# Substitutions in a minibinder against a Mesorhizobium NUDIX hydrolase

A tryptophan on one strand of the target, a NUDIX hydrolase from an unclassified Mesorhizobium, was the most distinctive residue of a site that also held leucines, arginines and glutamates.

Target sequence: MLVNHDRKVLMGLRAAWKSAWPGHWDTIGGRVEAGETLEEALVREIQEEIGVTPTDFGWMRCIGERHPELYGKALHHVFKVIGWEGGDPSNICEEHTEIRWFDVEELQRLPNLVDCDYRRLAKLAAT

Starting binder, 84 residues: GLLPRILNLGGRVLFMSAEYFKDDDGRWVVDAQANLFEKRNPNEPLLAYPAYIEVRDEADGRAQMPVQIEKLKQLALEQGEKLN

In silico complex, binder last:
Amino acid sequence: MLVNHDRKVLMGLRAAWKSAWPGHWDTIGGRVEAGETLEEALVREIQEEIGVTPTDFGWMRCIGERHPELYGKALHHVFKVIGWEGGDPSNICEEHTEIRWFDVEELQRLPNLVDCDYRRLAKLAAT
Amino acid sequence: GLLPRILNLGGRVLFMSAEYFKDDDGRWVVDAQANLFEKRNPNEPLLAYPAYIEVRDEADGRAQMPVQIEKLKQLALEQGEKLN
Repeated sequence: MLVNHDRKVLMGLRAAWKSAWPGHWDTIGGRVEAGETLEEALVREIQEEIGVTPTDFGWMRCIGERHPELYGKALHHVFKVIGWEGGDPSNICEEHTEIRWFDVEELQRLPNLVDCDYRRLAKLAAT
Repeated sequence: GLLPRILNLGGRVLFMSAEYFKDDDGRWVVDAQANLFEKRNPNEPLLAYPAYIEVRDEADGRAQMPVQIEKLKQLALEQGEKLN
């Protein structure tokens, strides 16, 4: 979860063609590739999807996929990212149709999140 | 609040966490997880154990977080040895 100086959280709207959670708001990220650490995958995914390089981040939580019967077993490793280089995040990848900054209150009302835990995690990350 | 616990087990990691909060029904709850995974394949769990319990109040929730983590830790470690 990227958190800016205004305590807003960056989310990406998953493209309609995605097999899992199409049209839902998700954190910026993706799968870990062979030979990568979690941190290396975080840096690569953020560079690829929003064009910035994380410099100040930490592992927050590990969440299991809530609907493994529909989308397969998966672990979602959530990081708090509060520092990056390369300017302002921009949507440079086709994985998301939109990226958007939410304040915590907006995120509480958002009905199409990938995981309901993101509401509470965003509150913790923004504090 | 949120209480994370991480164990490095050589080629595996056991990530445990618990959180207390007031749910949509106004009940105080503890939501806890233990996820065992291989470092070389962190995308998928080897084992995953949830616990979601109602507690009396906020103070009970705070007290129950480490209790639920320890319970899930013991279960995950015991079952993880069977995968060797």

All structures and outcomes described here were computed by a prediction model, not measured, and real binding may differ.

At the start, three binder strands lay across the target's Trp59, Arg61 and Arg120, and a binder loop reached the target's Val32 and Leu38. Each variant was made from the working design, meaning the best design up to that point.

(1) F21M replaced a phenylalanine on the binder's second strand that rested against target Arg120. According to the structural model, the substitution decreased binding, and it was not kept. The variant could not be placed reliably on the target. A flat ring may suit the arginine's planar guanidinium group better than a flexible methionine does.

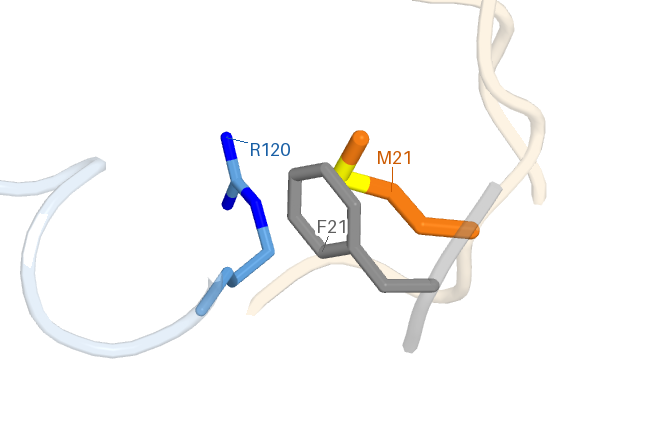
F21M beside target Arg120, with the old side chain in gray, the new one in orange and the target residue in blue. Dashes in these pictures mark polar contacts in a single prediction; the discussion ignores those that don't recur across predictions.

(2) V13F and F21Q changed two second-strand residues: Val13, which grazed target Trp59, and Phe21, which lay on target Arg120. With both included, the binder was predicted to underperform the working design, and the pair was dropped. No dependable pose emerged. Loss of the ring at position 21 may again have mattered, although V13F could have contributed.

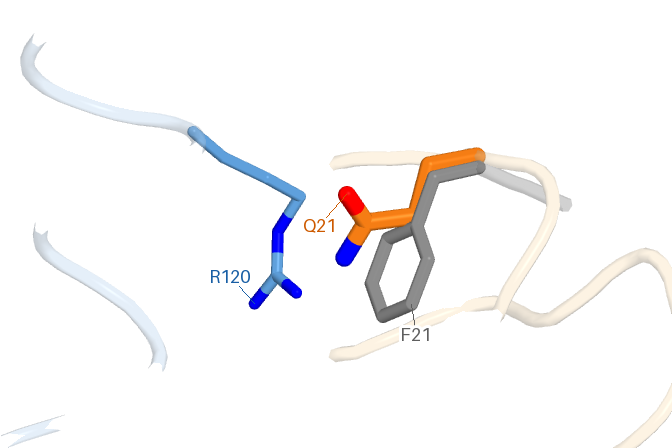
F21Q near target Arg120, with the variant laid onto the earlier design's pose.

(3) F37Y added a hydroxyl to a third-strand ring that touched target Trp59, Leu75 and His77. Against the working design, it was predicted to give a far better binder, and it was carried forward. Tyr37 lay against target His77 and hydrogen-bonded to it, and the pose shifted. Binder Pro4 and Ser17 settled on target Trp59, Ser17 lost its hydrogen bond to target Arg61, and binder Phe15 traded target Arg61 and Cys62 for Leu38. The gain may have reflected this reseating as much as the new bond.

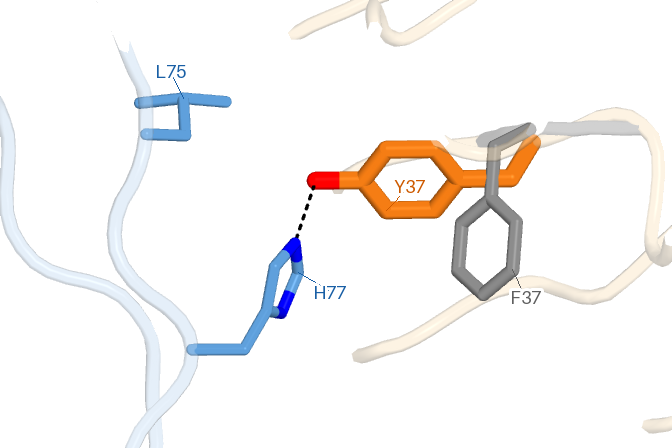
F37Y with target Leu75 and His77, the old binder laid onto the new pose.

(4) P4V and S17A, on the first and second strands, altered the two residues newly seated on target Trp59. The model indicated a large decrease in binding, and the variant was set aside. Its placement was too uncertain for contacts to explain the loss, and neither substitution could be singled out.

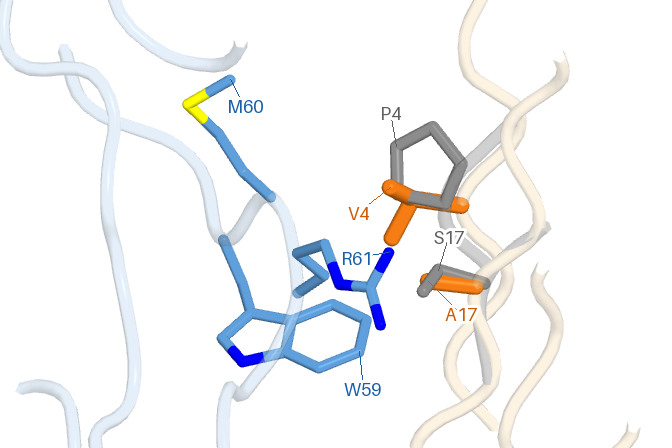
S17A and P4V near target Trp59, Met60 and Arg61, with the variant laid onto the earlier design's pose.

(5) L75R put a charge on the binder's helix, replacing a leucine that had no stable contact with the target. With it included, the binder was expected to track the working design closely, and it was not adopted. The arginine also found no steady partner, and a lost contact between binder Gln33 and target Cys62 apparently mattered little.

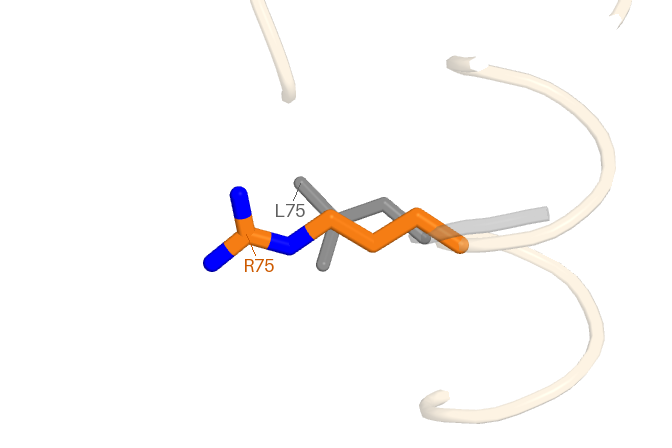
L75R on the binder, with no target residue close enough to be drawn.

(6) P4V was paired with F15R on the second strand. Both original residues touched target Trp59, and Phe15 also met target Leu38. The pair was predicted to make a better binder than the working design and was carried forward. Val4 covered target Trp59 and Met60, while Arg15 kept the phenylalanine's contacts and added a salt bridge to target Glu39. Binder Asn43 gained a hydrogen bond to the backbone of target Val32, whereas binder Ile6 and Glu19 left target Trp59 and Leu124, respectively. Valine suits strands, and arginine can pack with its stem while pairing its charge, so either could have helped.

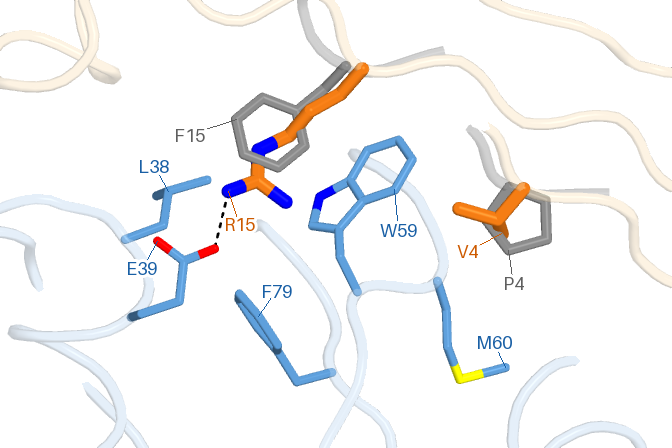
F15R and P4V with target Leu38, Glu39, Trp59, Met60 and Phe79.

(7) K22L replaced a second-strand lysine that had no lasting target contact. In the model, it left binding essentially unaffected, and Lys22 was retained. The leucine did not engage the target either, suggesting that this position lay outside the interface.

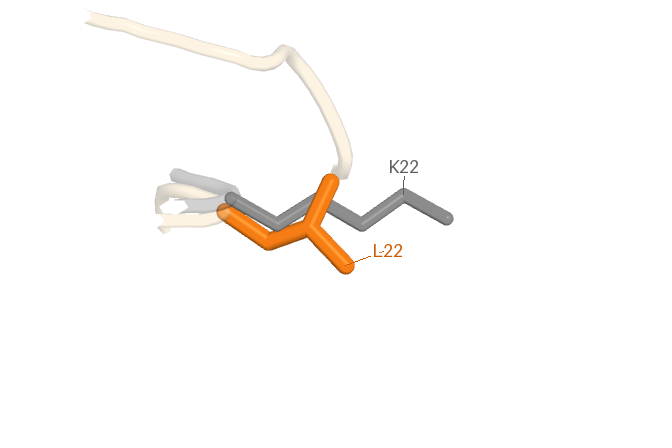
K22L, with no target residue near enough to be shown.

(8) E19I removed a second-strand glutamate that formed salt bridges with target Arg61 and Arg120, and P42I replaced a loop proline resting on target Val32 and Leu38. A binder carrying both was predicted to fall far short of the working design, and neither was kept. Ile42 preserved the proline's contacts, while Ile19 touched target Arg61 and Leu124 with no charge to pair. The binder's strands gained contacts at target Trp59, Met60 and Arg61, but binder Lys39 left target Thr37 and Asn43 lost its hydrogen bond. The missing salt bridges were a plausible cause, though not an isolated one.

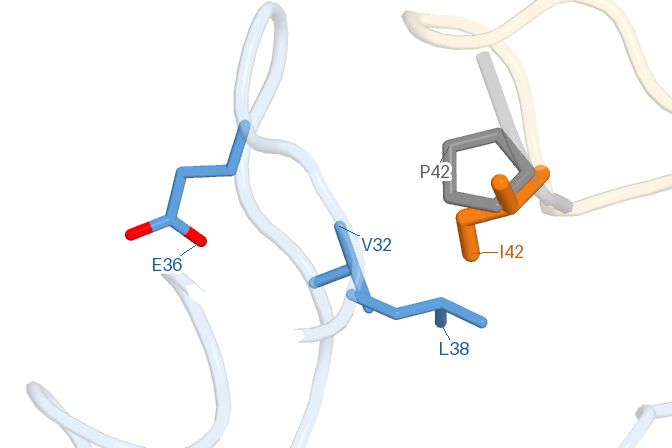
P42I with target Val32, Glu36 and Leu38.

(9) L2I changed a first-strand leucine lying on target Met60 and Leu124. It came with R40I, at a loop arginine that touched target Thr37, hydrogen-bonded to the backbone of target Gly35 and paired with target Glu40. Against the working design, the predicted result was a poorer binder, which was discarded. Ile2 kept the leucine's partners, but Ile40 only leaned on Gly35, and contacts elsewhere were both gained and lost. Removing the arginine's polar interactions seemed the likelier cause.

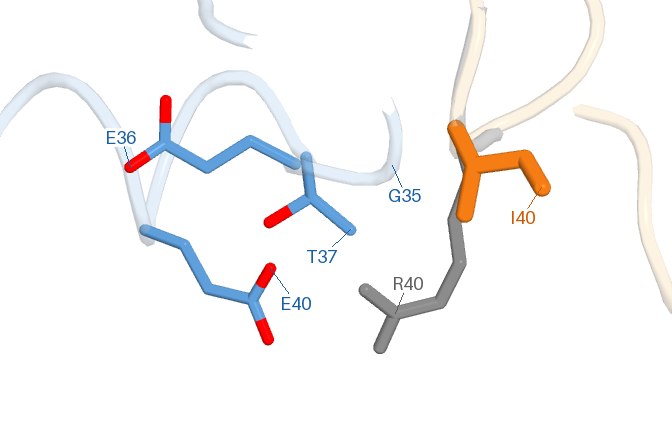
R40I with target Gly35, Glu36, Thr37 and Glu40.

(10) Q74R replaced a glutamine on the binder's helix that made no consistent target contact. According to the model, binding stayed about the same, and the substitution was not taken up. The arginine was probably too distant to reach a partner.

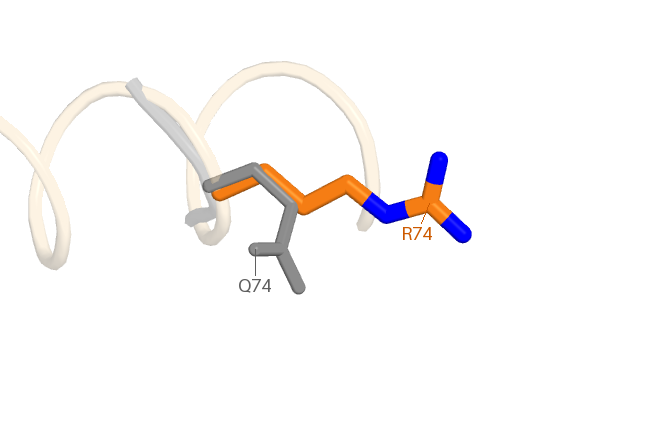
Q74R, with no target residue within drawing range.

(11) P42V replaced the loop proline that lay on target Val32 and Leu38. With valine there, the binder was expected to roughly match the working design, so Pro42 stayed. Val42 touched the same hydrophobic pair. This tolerance of a branched side chain pointed toward E19I as the main liability in variant 8, although isoleucine is larger than valine.

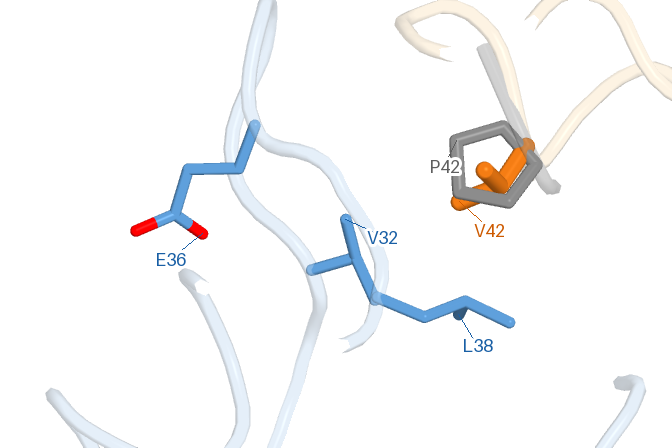
P42V with target Val32, Glu36 and Leu38.

(12) S17A changed the serine on target Trp59, and Y37F removed the hydroxyl from Tyr37, which by then rested on target Leu38. Relative to the working design, the pair was predicted to yield a better binder and was carried forward. Ala17 touched target Trp59 and Arg61, and Phe37 lay against target Leu75 and His77. Binder Ile6 regained target Trp59 and the backbone of binder Pro42 hydrogen-bonded to target His77, while binder Gln33 and Lys39 lost packing contacts. Both substitutions removed hydroxyls that were making no hydrogen bond to the target, which may have eased packing. The best residue at position 37 thus seemed to depend on its surroundings.

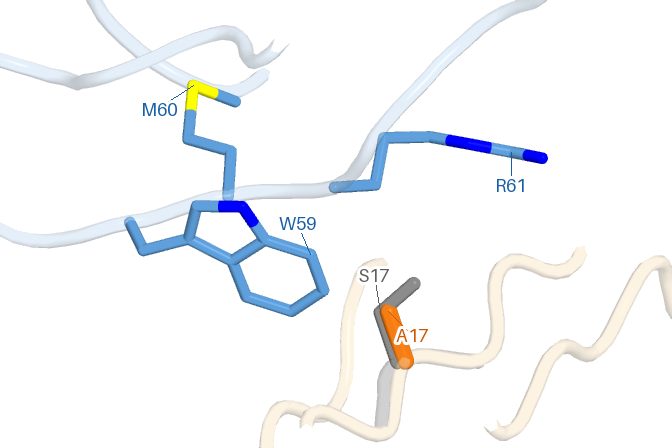
S17A with target Trp59, Met60 and Arg61.

(13) L2T shortened the leucine on target Met60 and Leu124, and A17Y enlarged the alanine on target Trp59 and Arg61. Modelled binding decreased sharply, and the working design stood. Thr2 reached only Leu124. Tyr17 kept the alanine's partners, but target Arg61 lost its salt bridge to binder Asp31 and its contact with binder Gln33, which also gave up a hydrogen bond to the backbone of target Cys62. The ring may have crowded Arg61, with reduced packing at position 2 possibly adding to the cost.

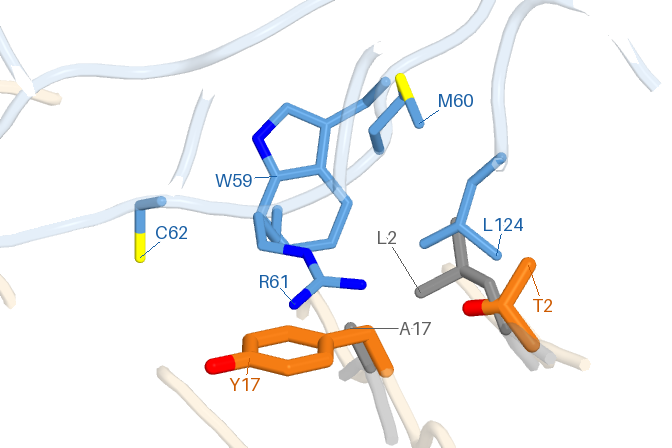
A17Y and L2T with target Trp59, Met60, Arg61, Cys62 and Leu124.

(14) E19D shortened the acid bridging target Arg61 and Arg120, and R40G removed the side chain that engaged target Gly35, Thr37 and Glu40. With both present, the binder was predicted to trail the working design, and they were dropped. Asp19 kept both salt bridges but no longer packed against Arg120, which gained a bridge to binder Asp31. Gly40 had no steady contact. As in variant 9, loss of Arg40 was a likely cause, though the shorter acid could have contributed.

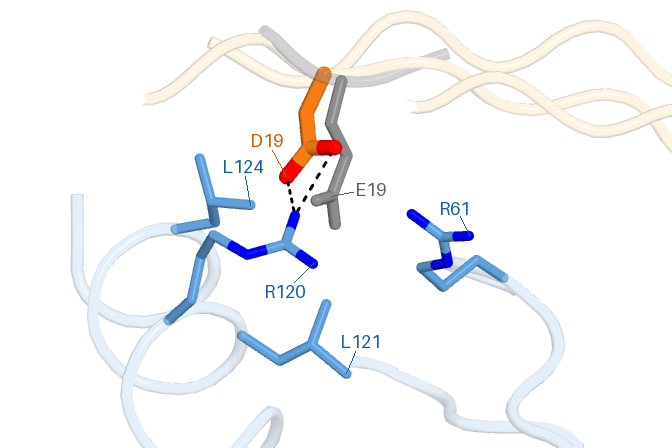
E19D with target Arg61, Arg120, Leu121 and Leu124.

(15) L2F placed a ring where leucine met target Met60 and Leu124, and R15V replaced the arginine that lay on target Leu38 and Trp59 and paired with Glu39. Against the working design, the prediction was a far poorer binder, and it was rejected. The model gave no trustworthy pose, so the cause remained open. Valine lacks the arginine's reach and charge, and phenylalanine might have fitted poorly at position 2.

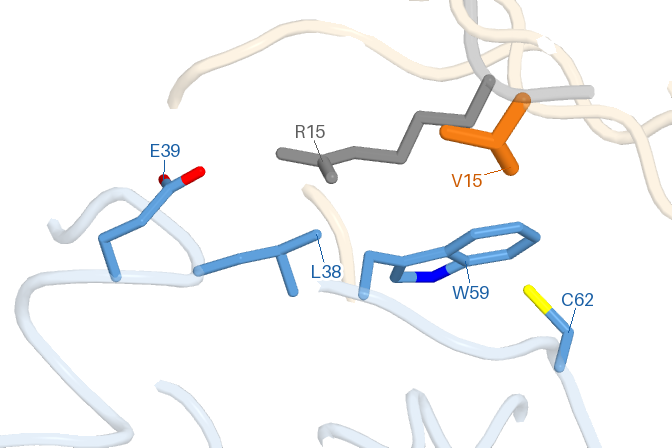
R15V with target Leu38, Glu39, Trp59 and Cys62.

(16) I6V trimmed a first-strand residue on target Trp59, and F21W enlarged the ring on target Arg120. According to the model, the pair left binding about unchanged, and it was not retained. Val6 only brushed Trp59, while Trp21 still lay on Arg120. This fitted a preference for an aromatic residue at position 21, although opposing effects could have cancelled.

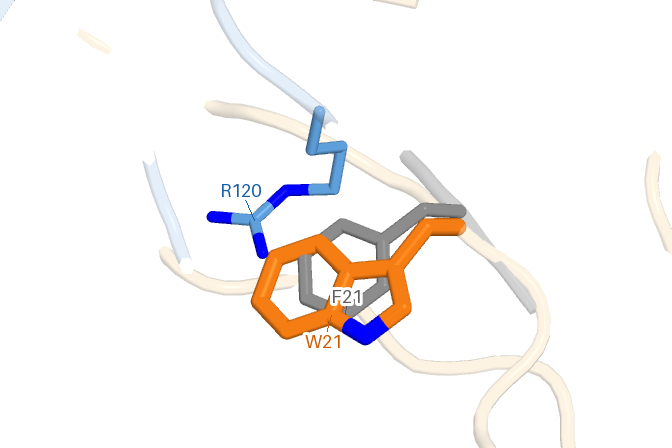
F21W beside target Arg120.

(17) E19I replaced the glutamate paired with target Arg61 and Arg120, and N43I changed a loop asparagine in only light contact with target Val32 and Leu75. With these included, the binder was expected to underperform the working design, and they were not kept. Ile19 packed against target Arg120 and Leu124 without salt bridges, Ile43 skimmed target Leu75, and binder Pro42 lost its backbone hydrogen bond to target His77. As in variant 8, the missing negative charge was a likely contributor.

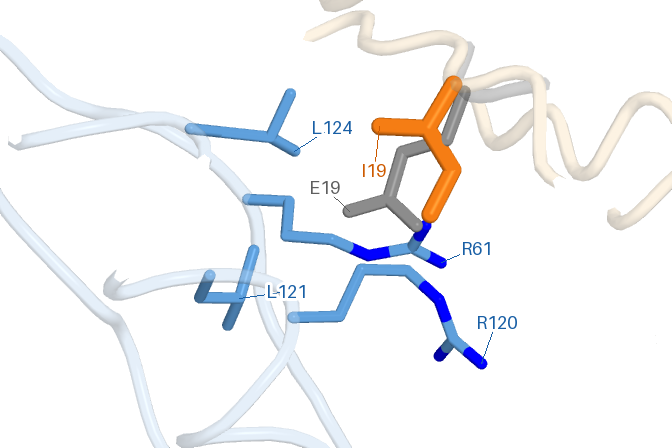
E19I with target Arg61, Arg120, Leu121 and Leu124.

The best design overall was variant 12, which had a confidently modelled interface and was predicted to bind far better than the starting design. It carried P4V, F15R and S17A, position 37 having returned to phenylalanine.

Final sequence: GLLVRILNLGGRVLRMAAEYFKDDDGRWVVDAQANLFEKRNPNEPLLAYPAYIEVRDEADGRAQMPVQIEKLKQLALEQGEKLN

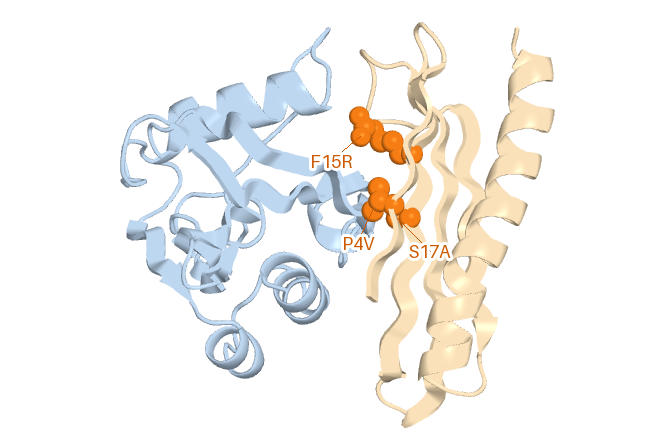
The whole final complex, with the target in pale blue, the binder in pale orange and the side chains that differ from the start as orange spheres.

Overall, the predictions favored a binder that covered target Trp59, Met60 and Leu124 with aliphatic side chains at positions 2, 4 and 6, and kept position 17 as small as alanine beside target Trp59 and Arg61. They favored an aromatic ring at binder position 21 against target Arg120. Another ring at position 37 met target His77, with tyrosine or phenylalanine serving in different backgrounds, and either proline or valine at position 42 suited target Val32 and Leu38.

Around this packing, the favored designs matched the target's charges: binder Arg15 with target Glu39, binder Arg40 with target Glu40, and binder Glu19 with target Arg61 and Arg120, supported at Arg61 by binder Asp31 and Gln33. The predictions disfavored variants that removed the charge at positions 15, 19 or 40, lost the ring at 21, or combined a bulky residue at 17 with a smaller one at 2. Most of these preferences were inferred from paired substitutions. Changes away from the interface, at binder positions 22, 74 and 75, offered no predicted gain.